# Mutating an antibody Fv against a HicA family toxin

Target, a type II toxin-antitoxin system HicA family toxin: MMQKLPALSGRETARVFERLGWEIARQRGSHIILVKKGHGVTLSVPDHKEIAKGTLRKLVNLAGITVEEFLDAMR

Starting Fv: VH: QVQLVQSGAEVKKPGSSVKVSCKASGYTFNDYEISWVRQAPGQGLEWIGGIVPHLDYTNYNAKFQGRVTITVDKSTTTAYMELSSLRSEDTAVYFCARSTLWDDISGMDVWGQGTTVTVSS VL: DIQMTQSPSSLSASVGDRVTITCKASQSVDDDLAWYQQKPGKAPKFLIYAASNLESGVPDRFSGSGSGTDFTLTISSLQPEDFATYFCQQDINLLQTFGQGTKLEIK

This is the structural model for those sequences.
């Protein structure tokens, strides 16, 4: 059974990634950009009241983690 | 007065390296990303890479990965771009430019004057 | 990588003409799109940010529009000093891409 991603804002999403060791590199325009040293990609999080579930799943995948790891960091 | 002032023109032989400096003044250095952009004669603008100074985090165009190093010296508010294993195709004007990290402006609002690098045998 | 394609590559127009330059992104860049003017031998000049906002000191004959993948720069009444090359640039993340440029020649 696949774990469901919750409804999160862009800012809540960014906070979860900060707990996972990502840092906010910039927050301009409509996006929050997070980076992690030694990681080959950046995360671009829309600063919306609610992130589309497909977008959130893409961010989790780009971060190289599982949905379970993301959900564990929410707590 | 906000300024980015670059080092002077360079003439280099193939296989060597060049290091261009970009001295920033008139603003809070850590609030702005510094990018390097080059323009070969008669050609368009090509983004090389950039650095987020407060995280010392670099990001490079894949075309230059392995040959370019971008650094900052926060004490002198100076950015550097070093390009190695130079070839004649690297002949270009090299610009530094800043972009805000924290407000709604998306783009490079202040540019250096450019540094001409000529690679010839 | 996000590719930015400008149209046309060059154009000629007369003083007073309305000129339109387009920029197309290979995937959505939302409104994180800038326009620059560059004259020979000079650094680019920042014209427009966030697709449609004029930078301070830019004449109001310049305007920008669009979002997502399709963007337009318009000069409503071309002046002699507008002879230049124009570039679009996406800025949605830390990897940045310029369009190839549009050379505007005044006839």
């Amino acid at each position: 059974m696949m774990q469901k991603l919750p409804a999160l804002s862009g800012r809540e999403t960014a906070r979860v990634f900060e707990r996972l060791g990502w840092e906010i590199a910039r927050q301009r325009g409509s996006h929050i950009i997070l980076v992690k040293k030694g990681h080959g990609v950046t995360l671009s999080v829309p600063d919306h009241k609610e992130i589309a579930k497909g977008t959130l799943r893409k961010l989790v995948n780009l971060a190289g983690i599982t949905v379970e790891e993301f959900l564990d960091a929410m707590r | 007065q906000v300024q980015l002032v670059q080092s002077g023109a360079e003439v280099k032989k193939p296989g060597s390296s060049v290091k261009v400096s970009c001295k920033a003044s008139g603003y809070t250095f850590n609030d702005y990303e510094i990018s390097w952009v080059r323009q070969a004669p008669g050609q368009g603008l090509e983004w090389i890479g950039g650095i987020v100074p407060h995280l010392d985090y670099t990001n490079y165009n894949a075309k230059f990965q392995g040959r370019v190093t971008i650094t900052v010296d926060k004490s002198t508010t100076t950015a550097y771009m070093e390009l190695s294993s130079l070839r004649s195709e690297d002949t270009a004007v090299y610009f530094c430019a800043r972009s805000t990290l924290w407000d709604d402006i998306s783009g490079m609002d202040v540019w250096g004057q450019g540094t001409t690098v000529t690679v010839s045998s | 990588d996000i590719q930015m394609t400008q149209s046309p590559s060059s154009l000629s127009a007369s003083v007073g003409d309305r000129v339109t330059i387009t920029c197309k992104a290979s995937q959505s860049v939302d409104d994180d799109l800038a326009w620059y003017q560059q004259k020979p031998g000079k650094a680019p000049k920042f014209l427009i940010y966030a697709a449609s906002n004029l930078e301070s000191g830019v004449p109001d004959r310049f305007s920008g529009s669009g979002s997502g993948t399709d963007f337009t720069l318009t000069i409503s009444s071309l002046q002699p000093e507008d002879f230049a090359t124009y570039f679009c640039q996406q800025d949605i993340n830390l990897l940045q891409t310029f369009g190839q440029g549009t050379k505007l020649e005044i006839k």

The site centres on the target's strand from Glu23 to Arg28, followed by Gly29 in a loop. It offers exposed backbone, the positive charges of Arg26 and Arg28, and nonpolar surface at Ala25, Ile33 and Val35. Binder residues carry H: for the heavy chain or L: for the light chain, and target residues have no prefix. Numbering is sequential along each chain.

In the starting design, CDR-H2 covers Glu23, Ala25 and Val35, while CDR-H3 runs alongside Ala25 to Gly29. H:Glu33 forms a salt bridge with Arg28, and L:Asp91 pairs with both arginines. All structures and binding outcomes here are computed, not measured. Each variant is built on and compared with the incumbent, the best design so far.

## 1. H:V52W

Predicted affinity is essentially unchanged, so the starting design remains the incumbent. Tryptophan rests against Ala25 as this CDR-H2 valine did. H:His54 gains hydrogen bonds to the backbone of Ile24 and Ala25, while H:Trp102 loses its packing on Ala25, and these effects may cancel.

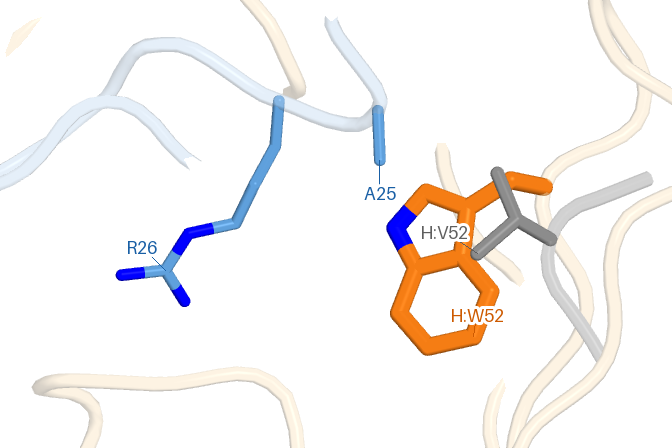
H:V52W beside Ala25 and Arg26, with the old side chain in gray, the new one in orange and target residues in blue. Dashes in these pictures mark polar contacts in a single prediction; the description keeps to bonds found in a majority of the models.

## 2. H:L55F + H:S99I + H:I105V

This is a much poorer predicted binder. In the incumbent, H:Leu55 lies against Glu23 and Ala25, while H:Ser99 and H:Ile105 only graze Arg28. The variant cannot be placed reliably on the target. Added bulk at H:55 or H:99 may be responsible, but the mutations cannot be judged separately.

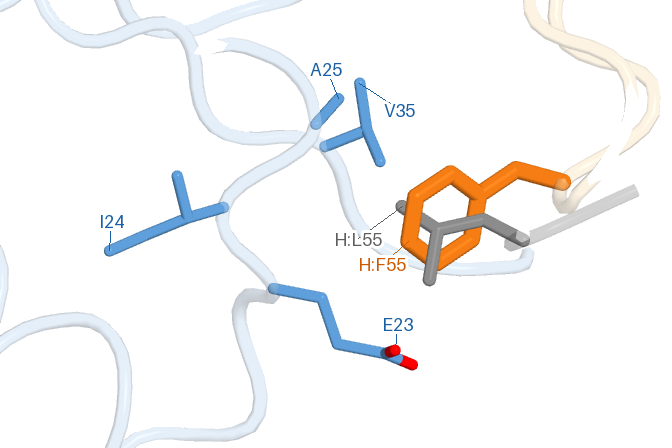
H:L55F with Glu23, Ile24, Ala25 and Val35.

## 3. H:S99P + H:S106R + L:D91T

Predicted affinity decreases sharply, and no dependable binding mode emerges. Threonine removes the L:Asp91 charge that paired with Arg26 and Arg28. Both serines lay at the fringe of Arg28, where a new arginine could be repelled and a proline could reshape CDR-H3. A poorer charge match is a plausible cause.

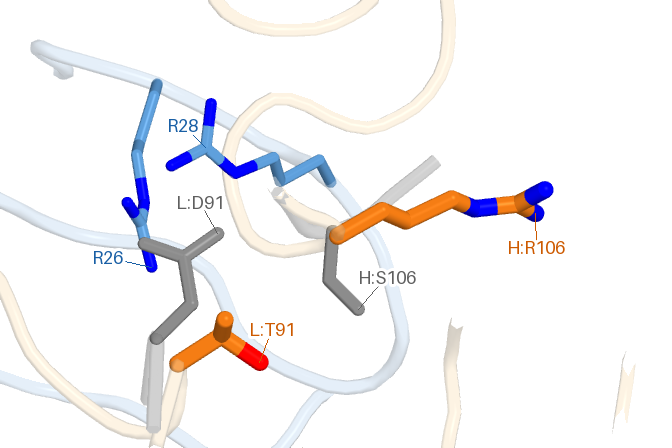
L:D91T and H:S106R near Arg26 and Arg28, with the variant laid onto the earlier design's pose.

## 4. H:S99Y + H:T100Y + H:L101W

The modelled interaction gets far weaker. Before mutation, H:Ser99 skims Arg28, H:Thr100 makes a backbone hydrogen bond to it, and H:Leu101 packs against Arg26 while pairing backbones with Gln27. Consecutive large aromatics may not fit so close to the strand, although the variant's structure is too uncertain to show this.

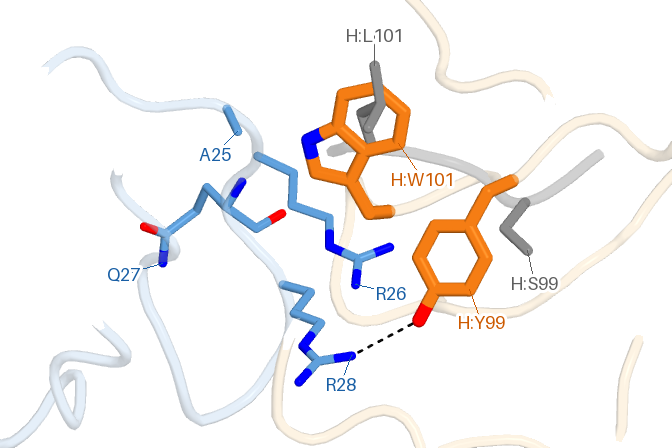
H:L101W and H:S99Y alongside target residues Ala25 to Arg28.

## 5. H:Y57L + H:T100Y + L:L94W

The result is a far poorer predicted binder, with no trustworthy placement on the target. The mutations alter the packing of H:Tyr57 on Val35 and of L:Leu94 on Ile33, which may spoil the fit to this nonpolar patch. H:T100Y is shared with variant 4, but neither variant isolates it.

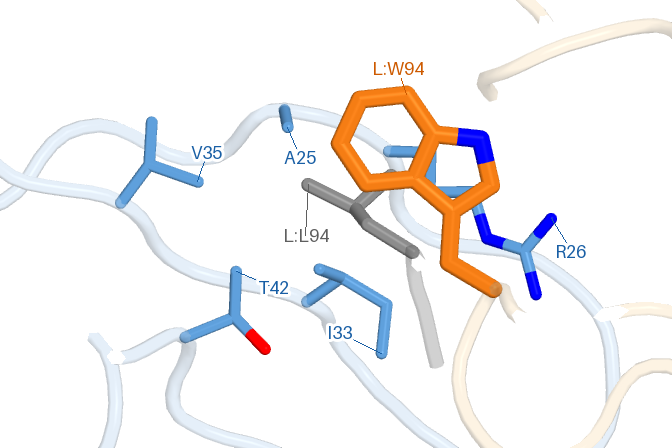
L:L94W among Ala25, Arg26, Ile33, Val35 and Thr42.

## 6. H:T100P

Predicted affinity increases, and this variant becomes the incumbent. Threonine's backbone hydrogen bond to Arg28 disappears and proline only brushes Arg26, so the contacts do not explain the gain. Proline restricts backbone rotation and may hold CDR-H3 in a shape that suits the strand.

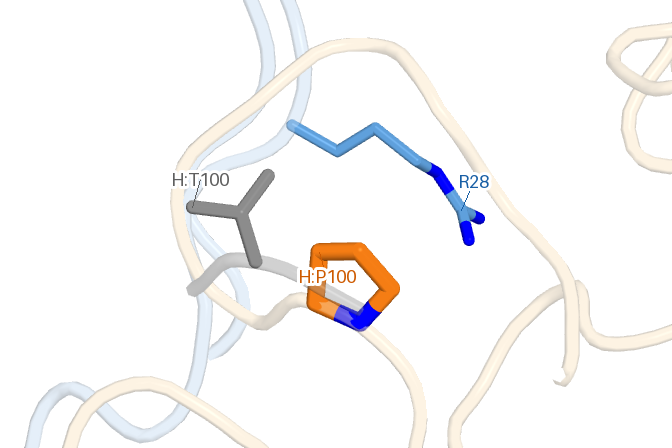
H:T100P shown with Arg28.

## 7. H:L101F

A large decrease in predicted affinity follows, and leucine stays. H:Leu101 lies against Arg26 and hydrogen-bonds to Gln27, backbone to backbone. With phenylalanine, the complex cannot be modelled with confidence. Both side chains are hydrophobic, which suggests that the ring's size or shape is the problem.

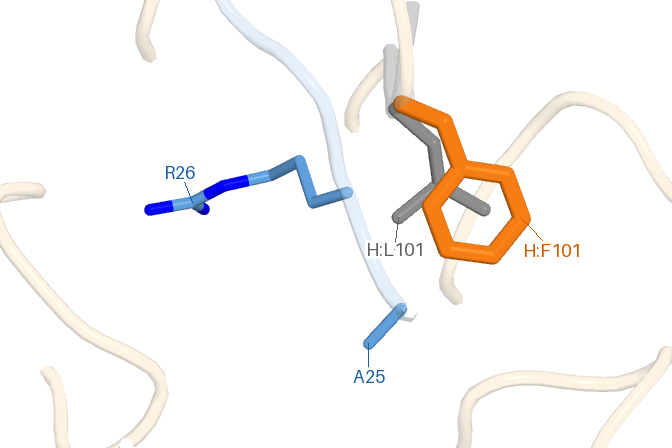
H:L101F near Ala25 and Arg26, with the variant superimposed on the earlier design's pose.

## 8. H:D103T

The modelled interaction gets stronger, and the mutation is carried forward. In the incumbent, H:Asp103 makes only glancing contact with Gln27 and Arg28, and threonine does the same. Elsewhere, H:Trp102 gains packing on Ile24 and L:Asp30 gains a hydrogen bond to His31, so the benefit may be indirect.

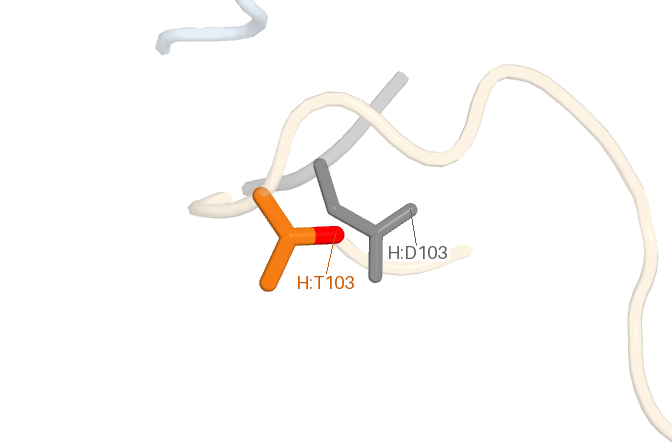
H:D103T, with no target residue close enough to be drawn.

## 9. H:P53V + H:W102F + L:I92P

This combination is a better predicted binder and becomes the incumbent. Neither residue at H:53 contacts the target steadily. The smaller H:Phe102 keeps tryptophan's packing on Ala25 and Arg26 but gives up Ile24 and Gln27. L:Pro92 loses isoleucine's backbone hydrogen bond to Arg26 and sits lightly by Arg26, Ile33 and Ser44.

H:His54 shifts its hydrogen bond from the backbone of Ile24 to that of Ala25, on which it no longer packs, and L:Asp30 releases His31. Improvement despite these losses may reflect better loop geometry, though no single mutation can take the credit.

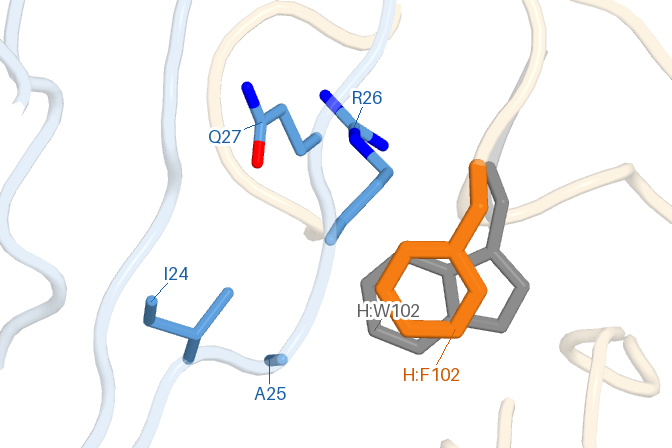
H:W102F beside Ile24, Ala25, Arg26 and Gln27.

## 10. H:F102P

Predicted affinity decreases steeply. The ring's packing on Ala25 and Arg26 gives way to a faint contact with Gln27. The hydrogen bonds from H:Leu101 to Gln27 and from H:His54 to Ala25 vanish, as does H:Tyr57 packing on Lys37, although H:Glu33 gains a salt bridge with Arg26. Proline probably both removes useful surface and distorts the neighbouring backbone.

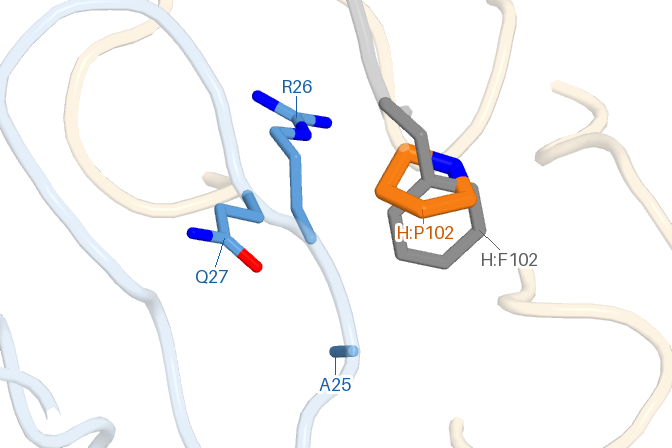
H:F102P with Ala25, Arg26 and Gln27.

## 11. L:N93D

The modelled interaction is about as strong as before, and the incumbent stands. Asparagine and aspartate alike sit at the margin of Arg26, Ile33 and Thr42. The added charge forms no salt bridge, suggesting that merely placing an acid near an arginine is not enough.

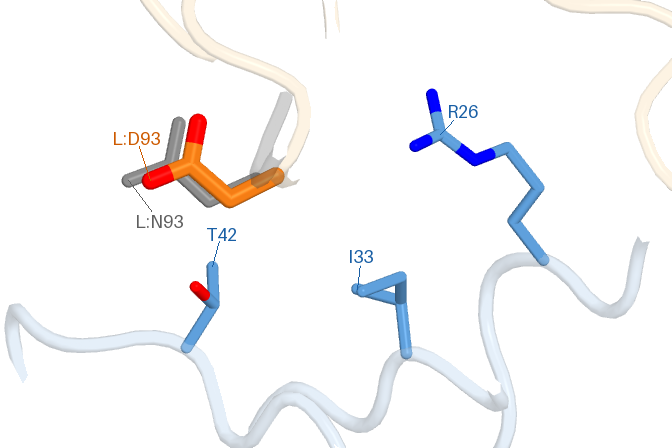
L:N93D near Arg26, Ile33 and Thr42.

## 12. H:H54F + H:T103D + H:S106E

This variant is a poorer predicted binder. Phenylalanine lacks histidine's ring nitrogens and loses the hydrogen bond to the Ala25 backbone. H:Asp103 stays peripheral but undoes the favourable mutation of variant 8. H:Glu106 lies against Arg28 as serine did, without a salt bridge, and L:Asp91 loses its backbone hydrogen bond to that arginine. Any of these could contribute.

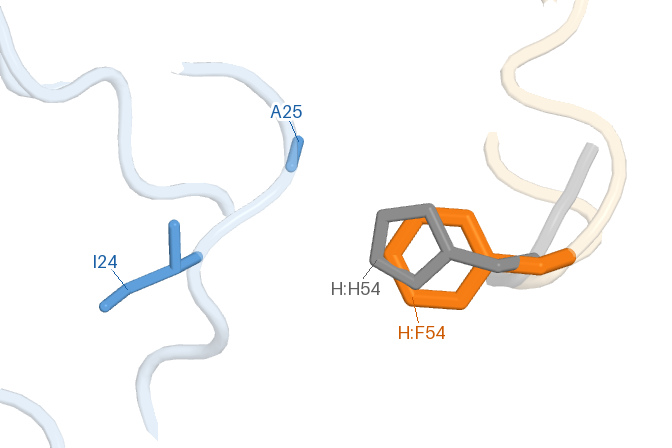
H:H54F next to Ile24 and Ala25.

## 13. L:D91W

The modelled interaction becomes much weaker. Aspartate makes salt bridges and backbone hydrogen bonds with Arg26 and Arg28, whereas tryptophan offers only packing and a backbone hydrogen bond at Arg26. H:Asp104 also loses its hydrogen bond to the Gly29 backbone, while L:Asp30 regains His31. The lost charge pairing is the likeliest explanation, consistent with variant 3.

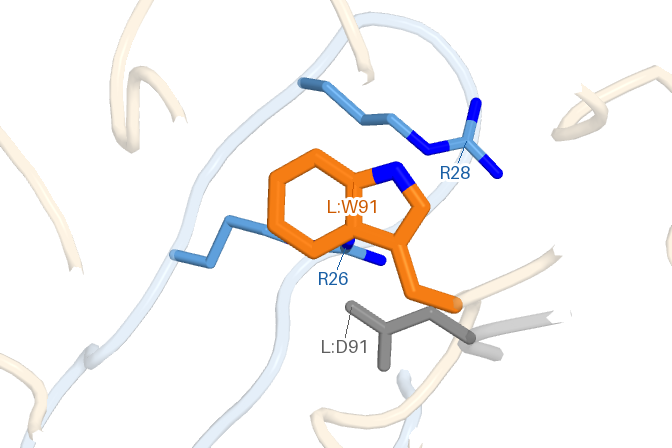
L:D91W with Arg26 and Arg28.

## 14. H:L101I

Predicted affinity decreases greatly. Isoleucine preserves leucine's contacts with Arg26 and Gln27, but H:Phe102 and L:Leu94 stop packing on Arg26, which now pairs with H:Glu33. H:His54 also loses its bond to Ala25. Moving the side-chain branch closer to the backbone seems enough to upset the arrangement around Arg26.

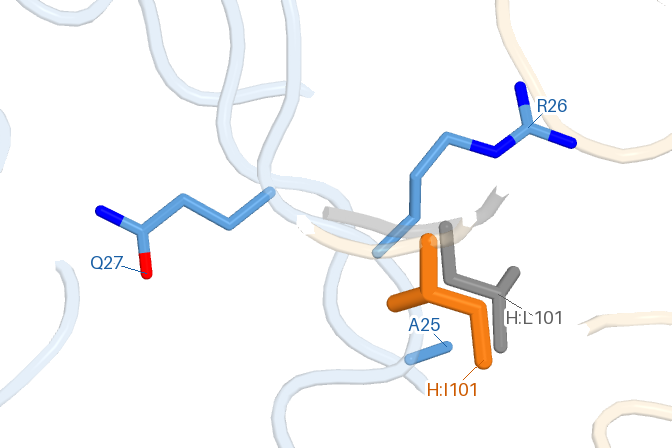
H:L101I beside Ala25, Arg26 and Gln27.

## 15. H:L55V + H:D56R + H:L101Y

These mutations give a much poorer predicted binder. The shorter H:Val55 still reaches Glu23 but loses leucine's packing on Ala25 and backbone hydrogen bond to Lys37. H:Asp56 grazed Lys37, whereas arginine, possibly repelled, makes no steady contact. H:Tyr57 also comes off Lys37.

H:Tyr101 keeps leucine's contacts, yet Arg26 again loses H:Phe102 and pairs with H:Glu33. Variants 7 and 14 make H:101 a suspect, without clearing the CDR-H2 mutations.

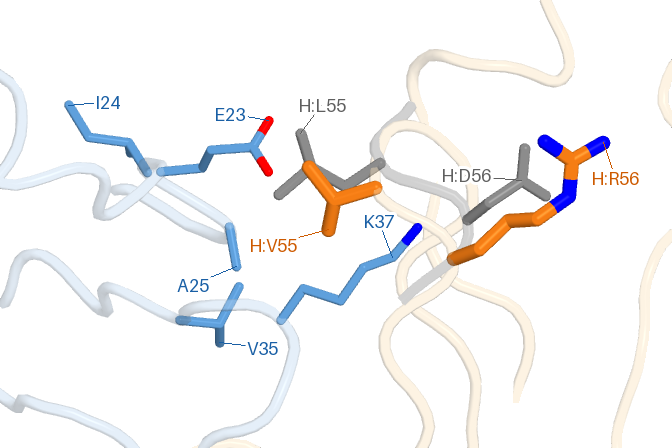
H:L55V and H:D56R with Glu23, Ile24, Ala25, Val35 and Lys37.

## 16. H:T103S

Predicted affinity holds roughly level, and threonine is retained. Both residues lightly contact Gln27 and Arg28, and only threonine also skims Gly29. Its methyl group appears to matter little.

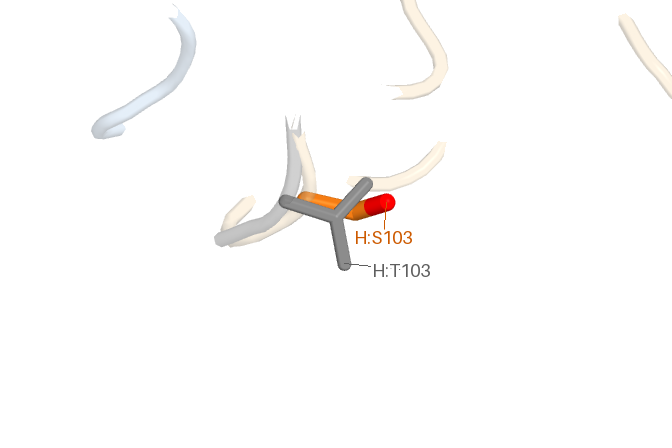
H:T103S, with no target residue near enough to show.

## 17. H:F102Q

The modelled interaction gets weaker. Glutamine only brushes Gln27, leaving Ala25 and Arg26 without the ring's cover, and H:His54 loses its hydrogen bond to Ala25. A flexible polar side chain seems a poor substitute for a flat nonpolar face. The penalty is smaller than with proline, perhaps because H:Leu101 keeps its backbone bond to Gln27.

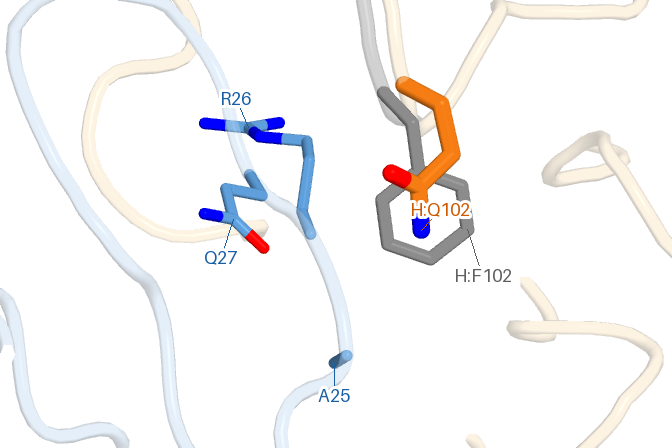
H:F102Q near Ala25, Arg26 and Gln27.

## The final design

Variant 9 is the best overall, carrying H:P53V + H:T100P + H:W102F + H:D103T + L:I92P. It is a far better predicted binder than the starting design, and its interface is modelled with moderate confidence.

Final Fv: VH: QVQLVQSGAEVKKPGSSVKVSCKASGYTFNDYEISWVRQAPGQGLEWIGGIVVHLDYTNYNAKFQGRVTITVDKSTTTAYMELSSLRSEDTAVYFCARSPLFTDISGMDVWGQGTTVTVSS VL: DIQMTQSPSSLSASVGDRVTITCKASQSVDDDLAWYQQKPGKAPKFLIYAASNLESGVPDRFSGSGSGTDFTLTISSLQPEDFATYFCQQDPNLLQTFGQGTKLEIK

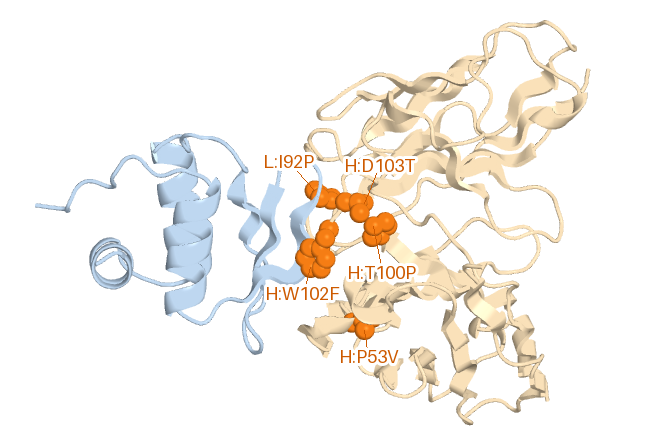
The final complex, with the target in pale blue, the binder in pale orange and side chains that differ from the start as orange spheres.

## What this target wants from a binder

The predictions favour acids positioned to pair directly with the target's arginines. L:Asp91 engages Arg26 and Arg28, supported at Arg28 by L:Asp32. Along the strand, they favour leucine at H:101, pairing backbones with Gln27, and an aromatic ring at H:102 over Ala25 and Arg26.

Around this core, the final model has H:His54 and H:Asp104 hydrogen-bonding to target backbone. H:Val52, H:Leu55, H:Tyr57 and L:Leu94 cover the nonpolar surface of Ala25, Val35 and Ile33, although the individual preferences of these positions are less well established. Residues with little contact also matter: the predictions favour proline at H:100 and a small, neutral threonine or serine at H:103.

They argue against removing the L:91 charge, replacing H:Leu101 even with its isomer, or giving up the H:102 ring. Combinations that add bulk at H:99 to H:101 also fare poorly, while a larger side chain at H:52 or an extra acid at L:93 brings no predicted gain.